# Varying a nanobody against a bacterial SnoaL-like domain-containing protein

An aspartate in a loop of the target, a bacterial SnoaL-like domain-containing protein, offered the nanobody a charged hydrogen-bonding partner beside helices rich in alanine.

Target sequence: MALDPQAIERMSADYTEAWNSGDPAKVASFYAPDAGIVINKGDPHMGTAAMQAMVAGFYAAVPDLELTCDGVLVAGDHAVFQWTFTGHDTETKNPLRVSGWEEWDLGPDLKVKASRGWFDAEDYARQIAGE

Starting nanobody: EVQLVESGGGLVQPGRSLTLSCAASGFTFDVFSLGWYRQAPGKQRELVALIEGSTTNYADSVKGRFTISRDNAKNSIYLQMNSLRPEDTALYYCAKPPAIGVDADNSKGLYWGQGTQVTVSS

Predicted complex (target, then binder):
Amino acid sequence: MALDPQAIERMSADYTEAWNSGDPAKVASFYAPDAGIVINKGDPHMGTAAMQAMVAGFYAAVPDLELTCDGVLVAGDHAVFQWTFTGHDTETKNPLRVSGWEEWDLGPDLKVKASRGWFDAEDYARQIAGE
Amino acid sequence: EVQLVESGGGLVQPGRSLTLSCAASGFTFDVFSLGWYRQAPGKQRELVALIEGSTTNYADSVKGRFTISRDNAKNSIYLQMNSLRPEDTALYYCAKPPAIGVDADNSKGLYWGQGTQVTVSS
């Protein structure tokens, strides 16, 4: 099933704004109620409550988190949302600049049915430590 | 401030059991992987058990004898140690990775508690 790529690009911009709002519920609203995200190779964060907790965890760890959409690649009802976030680690105060993506399975209502997120975890850990 | 406080260690005879506890605070407990490490005298600190969500992983030397579990309501993880051997004698540490998406099996940048001593001797 093919979705309108321009609609997906608009949704991606709105998703970026939702992350920058600081409101975990706004971010979670982009996912279908029974959907989830896998971050790297971790266990899935499934459903609205788990999604909100995951987002809140990032805000707690990086209180000044700012997300940028670097691009969106669309293939029918699949998309890759490319992102960079910046901020400072709340514990070490070191600056962060981490890039990665979310690979989306999208429904016809443009809700995310499944998300697979990826970023370089060792690089993130090095930045937290100030290396 | 991240805090990890281990407890439950002690002196026990071979073949007996102990349960270790780790109380955590200062971070969003539910969304991190967590682990137990141990350090025997003169040895490097080694991973014992890892828990992420419902998925667990164990070092070969403890598989079948040790069980890791977590209680999100109490912000705690546990290590049930059965059939203890003298080789299990070590200082046991609870560990938290520095960020969401970073595994607790990577010793780089982990947060540690002060440890709890387990001594298995006749």
């Amino acid at each position: 099933m093919a979705l309108d790529p321009q609609a997906i690009e608009r949704m991606s911009a709105d998703y970026t704004e939702a992350w920058n709002s600081g409101d975990p519920a706004k971010v979670a609203s982009f996912y279908a109620p029974d959907a989830g995200i896998v971050i790297n190779k971790g266990d899935p964060h499934m459903g609205t409550a788990a999604m909100q907790a995951m987002v809140a965890g990032f805000y707690a760890a990086v209180p000044d988190l700012e997300l940028t959409c670097d691009g969106v690649l669309v293939a029918g009802d699949h998309a890759v949302f490319q992102w960079t976030f910046t901020g400072h680690d709340t514990e070490t105060k070191n600056p962060l600049r981490v890039s990665g993506w979310e690979e989306w399975d999208l429904g016809p209502d443009l809700k995310v049915k499944a998300s697979r997120g990826w970023f370089d975890a060792e690089d993130y850990a090095r930045q937290i430590a100030g290396e | 401030e991240v805090q990890l406080v281990e407890s439950g260690g002690g002196l026990v005879q071979p073949g007996r059991s102990l349960t270790l506890s780790c109380a955590a605070s200062g971070f969003t407990f539910d969304v991190f992987s967590l682990g137990w490490y141990r350090q025997a005298p003169g040895k490097q600190r080694e991973l014992v058990a890892l828990i992420e969500g419902s998925t667990t992983n164990y070092a070969d030397s403890v598989k079948g004898r040790f069980t890791i579990s977590r209680d999100n309501a109490k912000n705690s993880i546990y290590l049930q140690m059965n059939s203890l051997r003298p080789e299990d004698t070590a200082l046991y540490y609870c560990a938290k990775p520095p960020a969401i998406g970073v595994d607790a099996d990577n010793s780089k940048g982990l947060y540690w508690g002060q440890g709890t001593q387990v001594t298995v001797s006749s």

All structures were computed, and each change in binding reflects how a structure prediction model rated the variant's interface, with nothing measured. Residues are numbered sequentially along each chain, not by an antibody scheme.

Initially, the binder's CDR2 hydrogen-bonded to that aspartate, Asp43, while CDR1 lay against the target helix bearing Ala53 and Gly57. CDR3 reached target Asn40, Phe58 and a second helix around Tyr124. Each variant was made from the best design so far, called the parent sequence.

## G53Y

Gly53 in the binder's CDR2 only grazed target Asp43. With tyrosine there, the variant came out ahead in the prediction and became the parent sequence. Tyr53 rested against Asp43 and formed a backbone hydrogen bond to it, while binder Glu52 bonded to the aspartate's backbone. A closer fit to this loop probably helped.

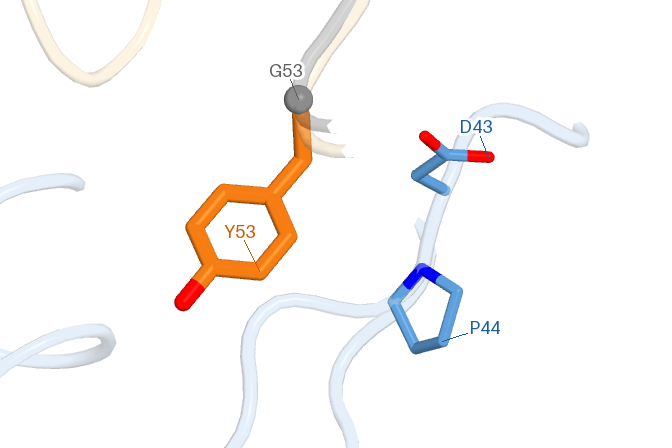
G53Y beside target Asp43 and Pro44, with the old side chain gray, the new one orange and target residues blue. In every panel, a dashed line is a polar contact in that particular model; only those that persist from model to model count as bonds in the text.

## E52R and P98Y

Binder Glu52 bonded to target Asp43's backbone despite their like charges, and Pro98 in CDR3 leaned on target Ile128. Substituting arginine and tyrosine put the variant far behind in the prediction. It could not be placed reliably on the target. Either larger side chain may have crowded the interface, however attractive the charge reversal looked.

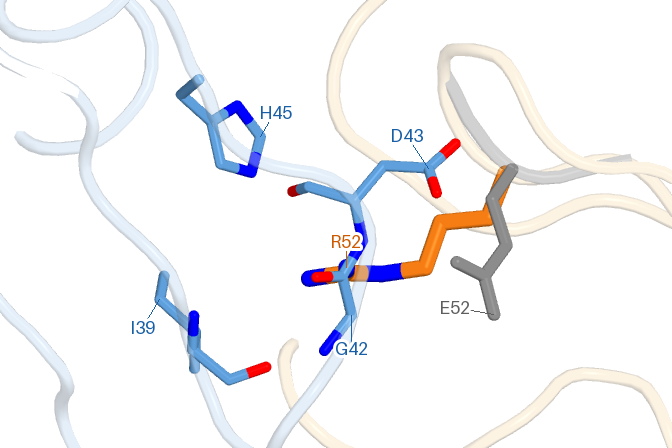
E52R laid onto the earlier pose, near target Ile39, Gly42, Asp43 and His45.

## T55Y and G101Y

Tyrosines replaced CDR2's Thr55, which hydrogen-bonded to target Asp43, and CDR3's Gly101, whose backbone bonded to target Asn40. The prediction left this pair far behind, with no dependable binding arrangement. A ring may not have fitted where glycine approached the target, although the two mutations were not separated.

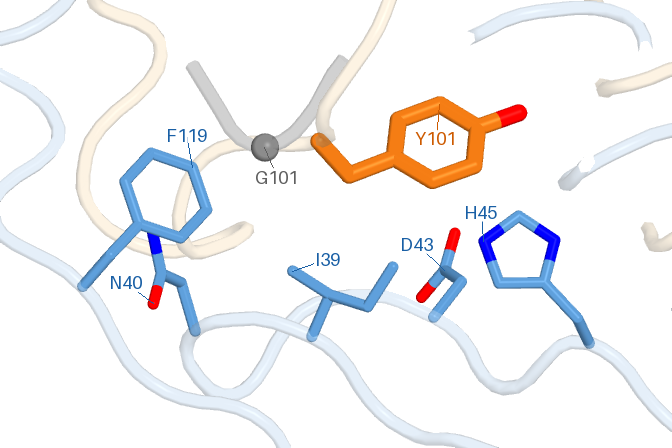
G101Y laid onto the earlier pose, near target Ile39, Asn40 and Phe119.

## P97F

Pro97 in CDR3 had no lasting contact with the target. Phenylalanine came out ahead in the prediction and was kept. It made no steady contact either, but binder Val31 moved from target Ala53 to Ala56 and Gly57, and binder Phe32 met Ala60, while Thr28 and Tyr53 of the binder gave up contacts. The benefit was probably indirect, through reshaped binder loops.

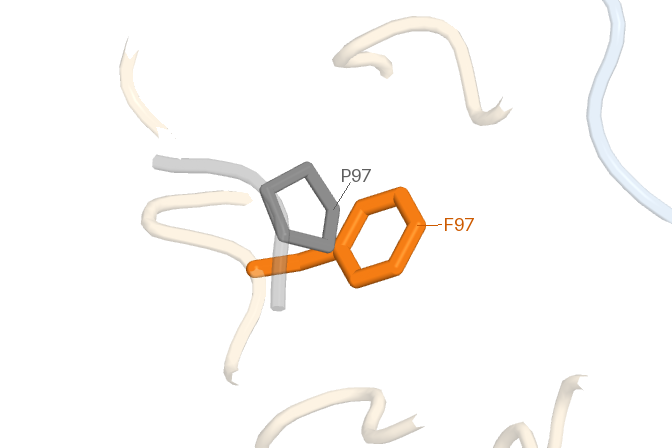
P97F, with no target residue close enough to draw.

## E52P

Binder Glu52, still near the like charge of target Asp43, was changed to proline. This variant fell far behind in the prediction. Pro52 touched Asp43, but the nanobody shifted and lost contacts with target Ala56, Ala60 and Glu91. Proline's backbone constraint may have cost more than removing the repulsion saved.

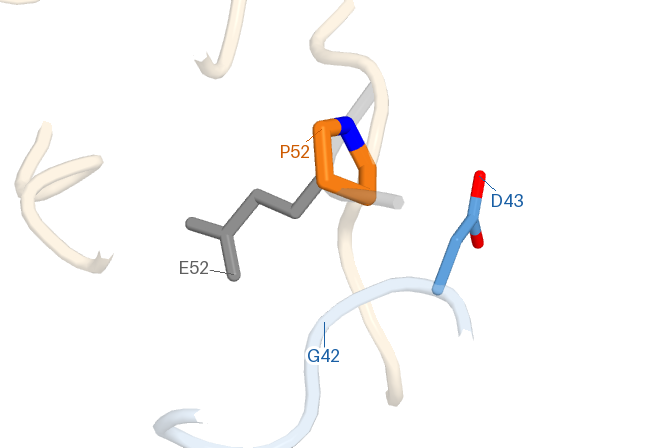
E52P near target Gly42 and Asp43, with the old binder laid onto the new pose.

## G109Y

Gly109 in CDR3 lacked a steady partner on the target. The prediction put tyrosine ahead, and it joined the parent sequence. Tyr109 lay across target Ala125, Arg126, Ala129 and Glu131 and hydrogen-bonded to Glu131; elsewhere, binder Asp105 gained a salt bridge to target Lys41. The small alanines probably left room for a broad ring against the helix.

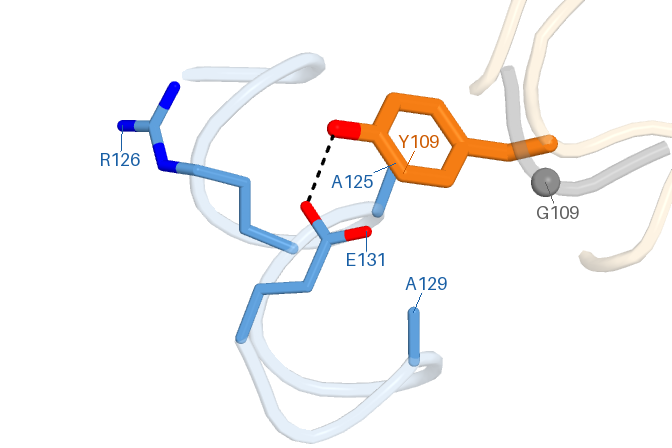
G109Y with target Ala125, Arg126, Ala129 and Glu131.

## F32Q

Phe32 in CDR1 covered target Ala60 and Ala61. Changing it to glutamine sent the design far behind in the prediction. Gln32 merely brushed target Gly57 and Ala60, though binder Thr28 now reached Ala60. A polar amide was presumably a poor substitute on this nonpolar patch.

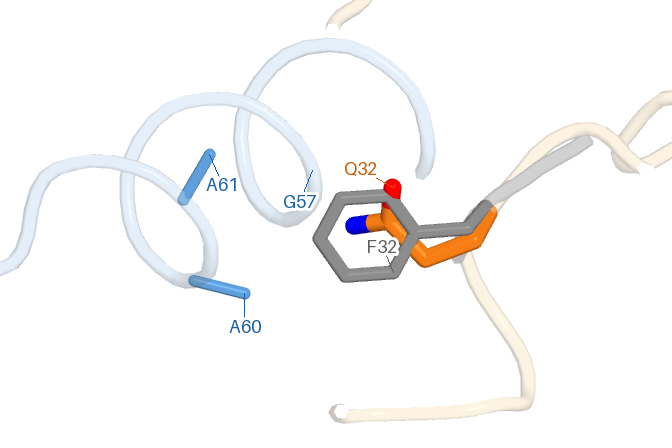
F32Q with target Gly57, Ala60 and Ala61.

## G101S

Binder Gly101, the backbone partner of target Asn40, became serine. The variant came out far behind in the prediction and had no trustworthy placement. Such a cost from so small an addition suggested that the position lacked room, or needed a backbone shape that glycine adopts most easily.

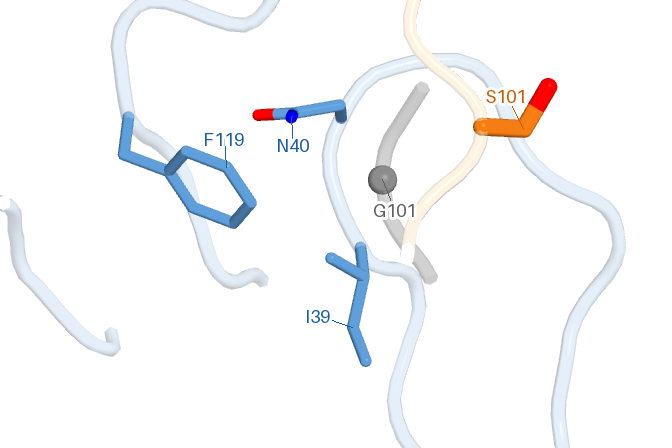
G101S laid onto the earlier pose, near target Ile39, Asn40 and Phe119.

## Y53R

By now, binder Tyr53 sat against target Ala49, Ala50 and Ala53. Arginine in its place finished far behind in the prediction. Arg53 hydrogen-bonded to target Asp43, Pro44 and His45, but CDR1 lost contacts with target Gly57, Ala60 and Ala61. Polar bonds to the loop apparently did not repay the lost helix packing.

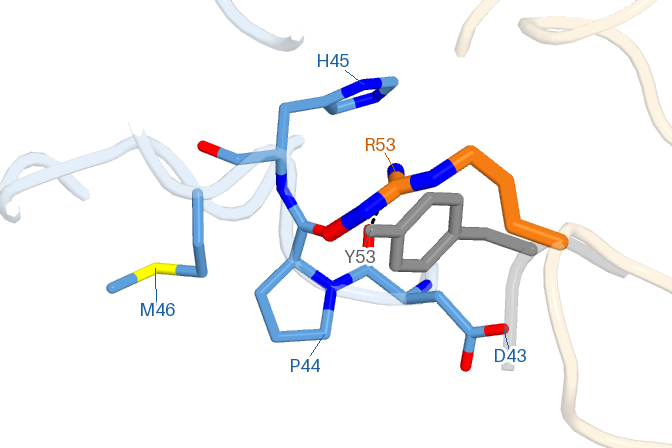
Y53R near target Asp43, Pro44, His45 and Met46, with the old binder laid onto the new pose.

## T55A

Binder Thr55 touched target Asp43 and hydrogen-bonded to it. Alanine came out about level in the prediction, so the parent sequence stayed. Ala55 kept the packing without the bond, suggesting that the hydroxyl contributed little.

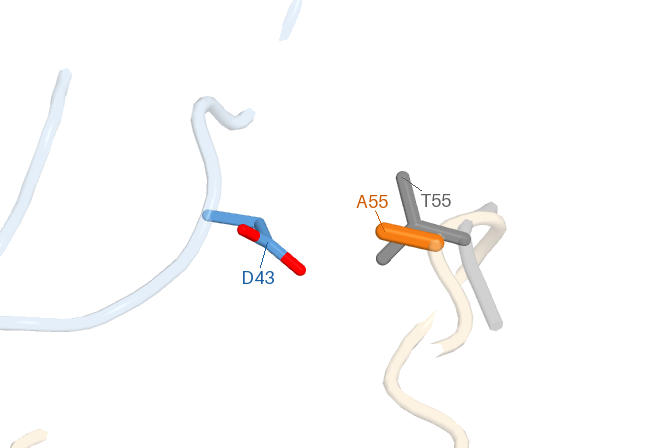
T55A beside target Asp43.

## S33P and V102L

Proline replaced CDR1's Ser33, which had no steady target contact, and leucine replaced CDR3's Val102, which touched target Tyr124 and Ala125. Together they came out ahead in the prediction, and both were carried forward.

Leu102 additionally reached target Ala121, while Pro33 stayed off the target. Binder Glu52 left the charge of Asp43 for target His45, and binder Asn57 met Asp43 as Thr55 lost its hydrogen bond. Fuller helix packing, a stiffer CDR1 or both could have been responsible.

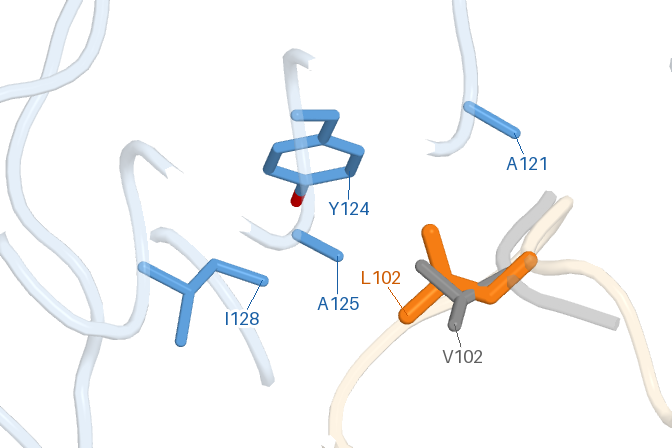
V102L with target Ala121, Tyr124, Ala125 and Ile128.

## T56S

Thr56 in CDR2 only skimmed target Asp43. Serine left the prediction essentially unchanged and was not adopted. Its contact was equally faint, so the missing methyl group probably mattered little, although binder Ile100 gained contact with target Met54.

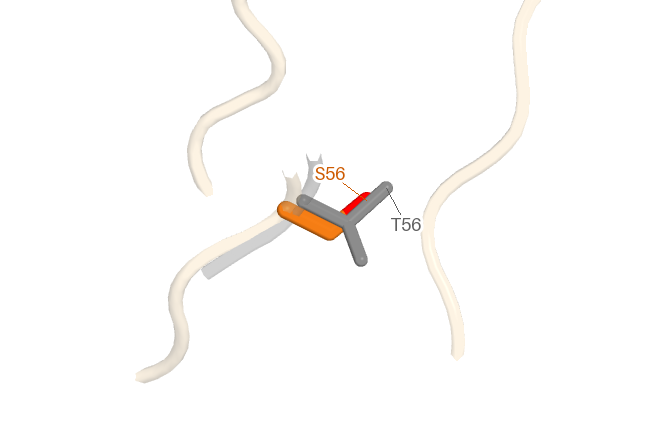
T56S, with no target residue near enough to show.

## F32W

Binder Phe32, resting on target Ala60 and Ala61, was enlarged to tryptophan. In the prediction, this variant trailed far behind. Trp32 contacted target Phe58 and Ala61, while binder Val2, Tyr53 and Asn57 lost contacts elsewhere. Taken with the glutamine result, this suggested that both size and nonpolar character mattered here.

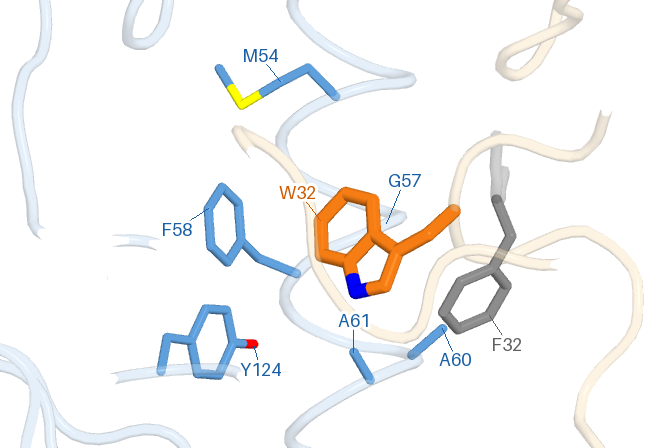
F32W with target Gly57, Phe58, Ala60 and Ala61.

## K108Y

Lys108 in CDR3 formed a salt bridge with target Glu131. The tyrosine variant roughly tied with the parent sequence in the prediction, and lysine stayed. Tyr108 hardly reached Glu131, so the bridge seemed dispensable, as can happen when water competes for the charges.

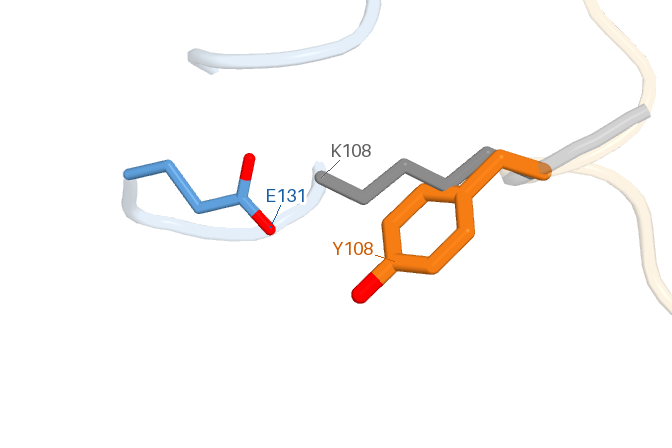
K108Y beside target Glu131.

## F32L and G101Q

Leucine replaced binder Phe32, which lay on target Ala60 and Ala61, and glutamine replaced binder Gly101, bonded to target Asn40. The pair landed far behind in the prediction, without a credible docked structure. This matched the other Gly101 replacements, but leucine's share remained unknown.

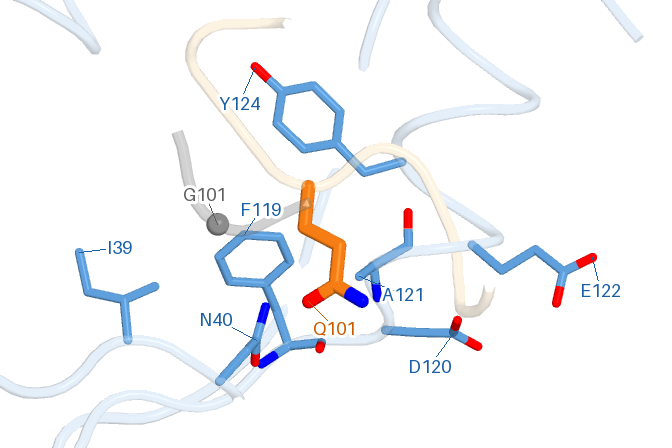
G101Q laid onto the earlier pose, near target Asn40, Phe119 and Tyr124.

## A99Y

Ala99 in CDR3 nestled against target Tyr124. Tyrosine came out far behind in the prediction. It touched target Phe119, Tyr124, Ala125 and Ile128 and bonded to Ala121's backbone, yet binder Ile100 lost target Gly57, Leu102 lost Tyr124 and Asn57 lost its packing against Asp43. The ring may have won its contacts by displacing well-seated neighbors.

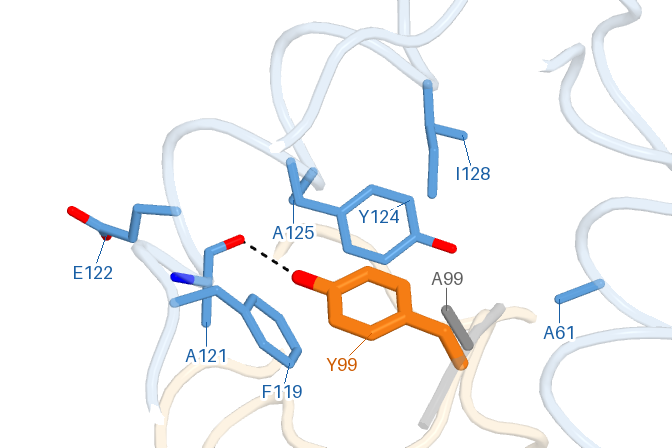
A99Y with target Phe119, Ala121, Tyr124, Ala125 and Ile128.

## V31T and T55K

Binder Val31, against target Ala56 and Gly57, became threonine, and binder Thr55, against target Asp43, became lysine. The prediction placed this variant behind. Thr31 kept only Ala56, while Lys55 stretched along target Asp43, Pro44 and His45, adding hydrogen bonds. A more polar residue on the helix may have hurt, but neither mutation was tested alone.

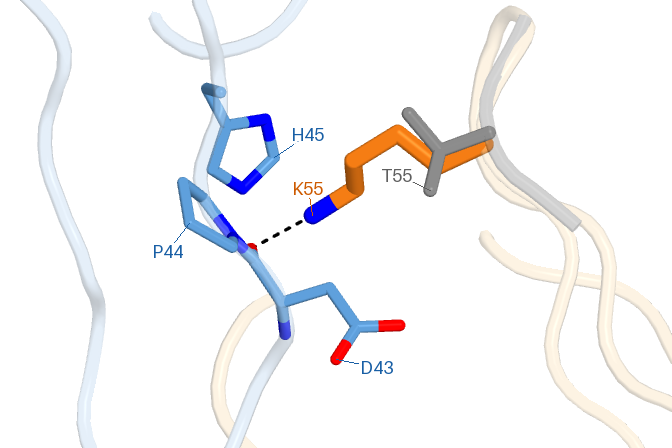
T55K with target Asp43, Pro44 and His45.

## T55F

Binder Thr55, in contact with target Asp43, was changed to phenylalanine. The result was about even in the prediction, and threonine remained. Phe55 lay on target Pro44 and His45, while binder Asn57 lost its packing against Asp43, perhaps an equal trade.

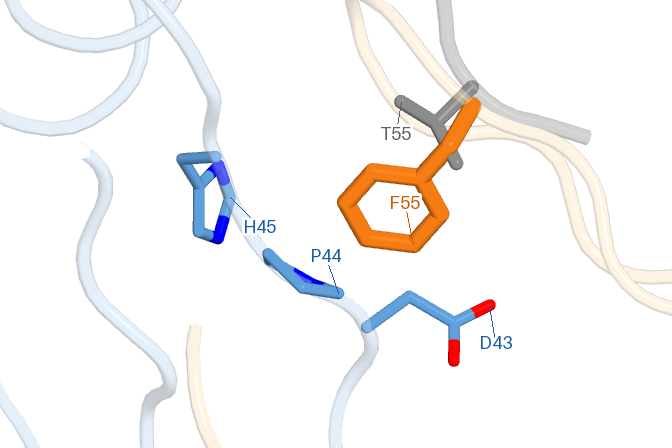
T55F with target Asp43, Pro44 and His45.

## G53Y, P97F, G109Y, S33P and V102L together

The best design carried these mutations and came out far ahead of the starting nanobody in the prediction, with a confidently modelled interface.

Final sequence: EVQLVESGGGLVQPGRSLTLSCAASGFTFDVFPLGWYRQAPGKQRELVALIEYSTTNYADSVKGRFTISRDNAKNSIYLQMNSLRPEDTALYYCAKFPAIGLDADNSKYLYWGQGTQVTVSS

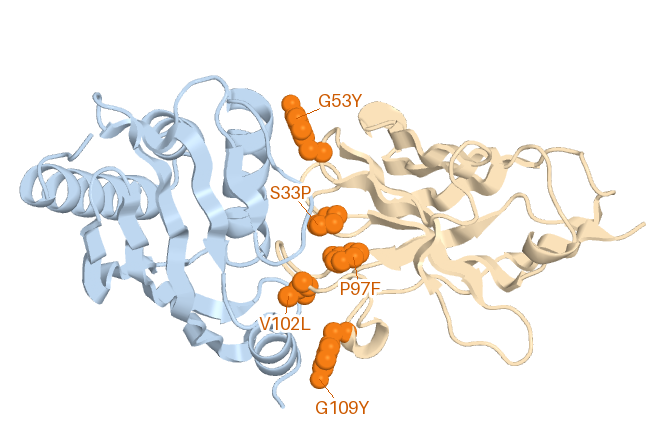
The whole final complex, with the target pale blue, the binder pale orange and side chains that differ from the start as orange spheres.

## What this target wants from a binder

The predictions favored well-fitted nonpolar and aromatic side chains on the target's alanine-rich helices. On one, binder Tyr53 covered Ala49, Ala50 and Ala53, Val31 met Ala56 and Gly57, Ile100 met Gly57 and Phe58, and Phe32 covered Ala60 and Ala61. On the other, the binder presented compact Pro98 and Ala99, aliphatic Leu102, and Tyr109, which also bonded to target Glu131. Glycine was favored at binder position 101, with its backbone bonded to target Asn40, and phenylalanine at 97, apparently as indirect support.

Binder positions 55, 56 and 108 tolerated the single changes tried, and extra hydrogen bonds around target Asp43 did not reliably improve predicted binding. The predictions disfavored replacing binder Gly101, or placing tyrosine at 99, glutamine or tryptophan at 32, proline at 52 or arginine at 53. They generally rewarded new contacts when the helix packing as a whole was preserved.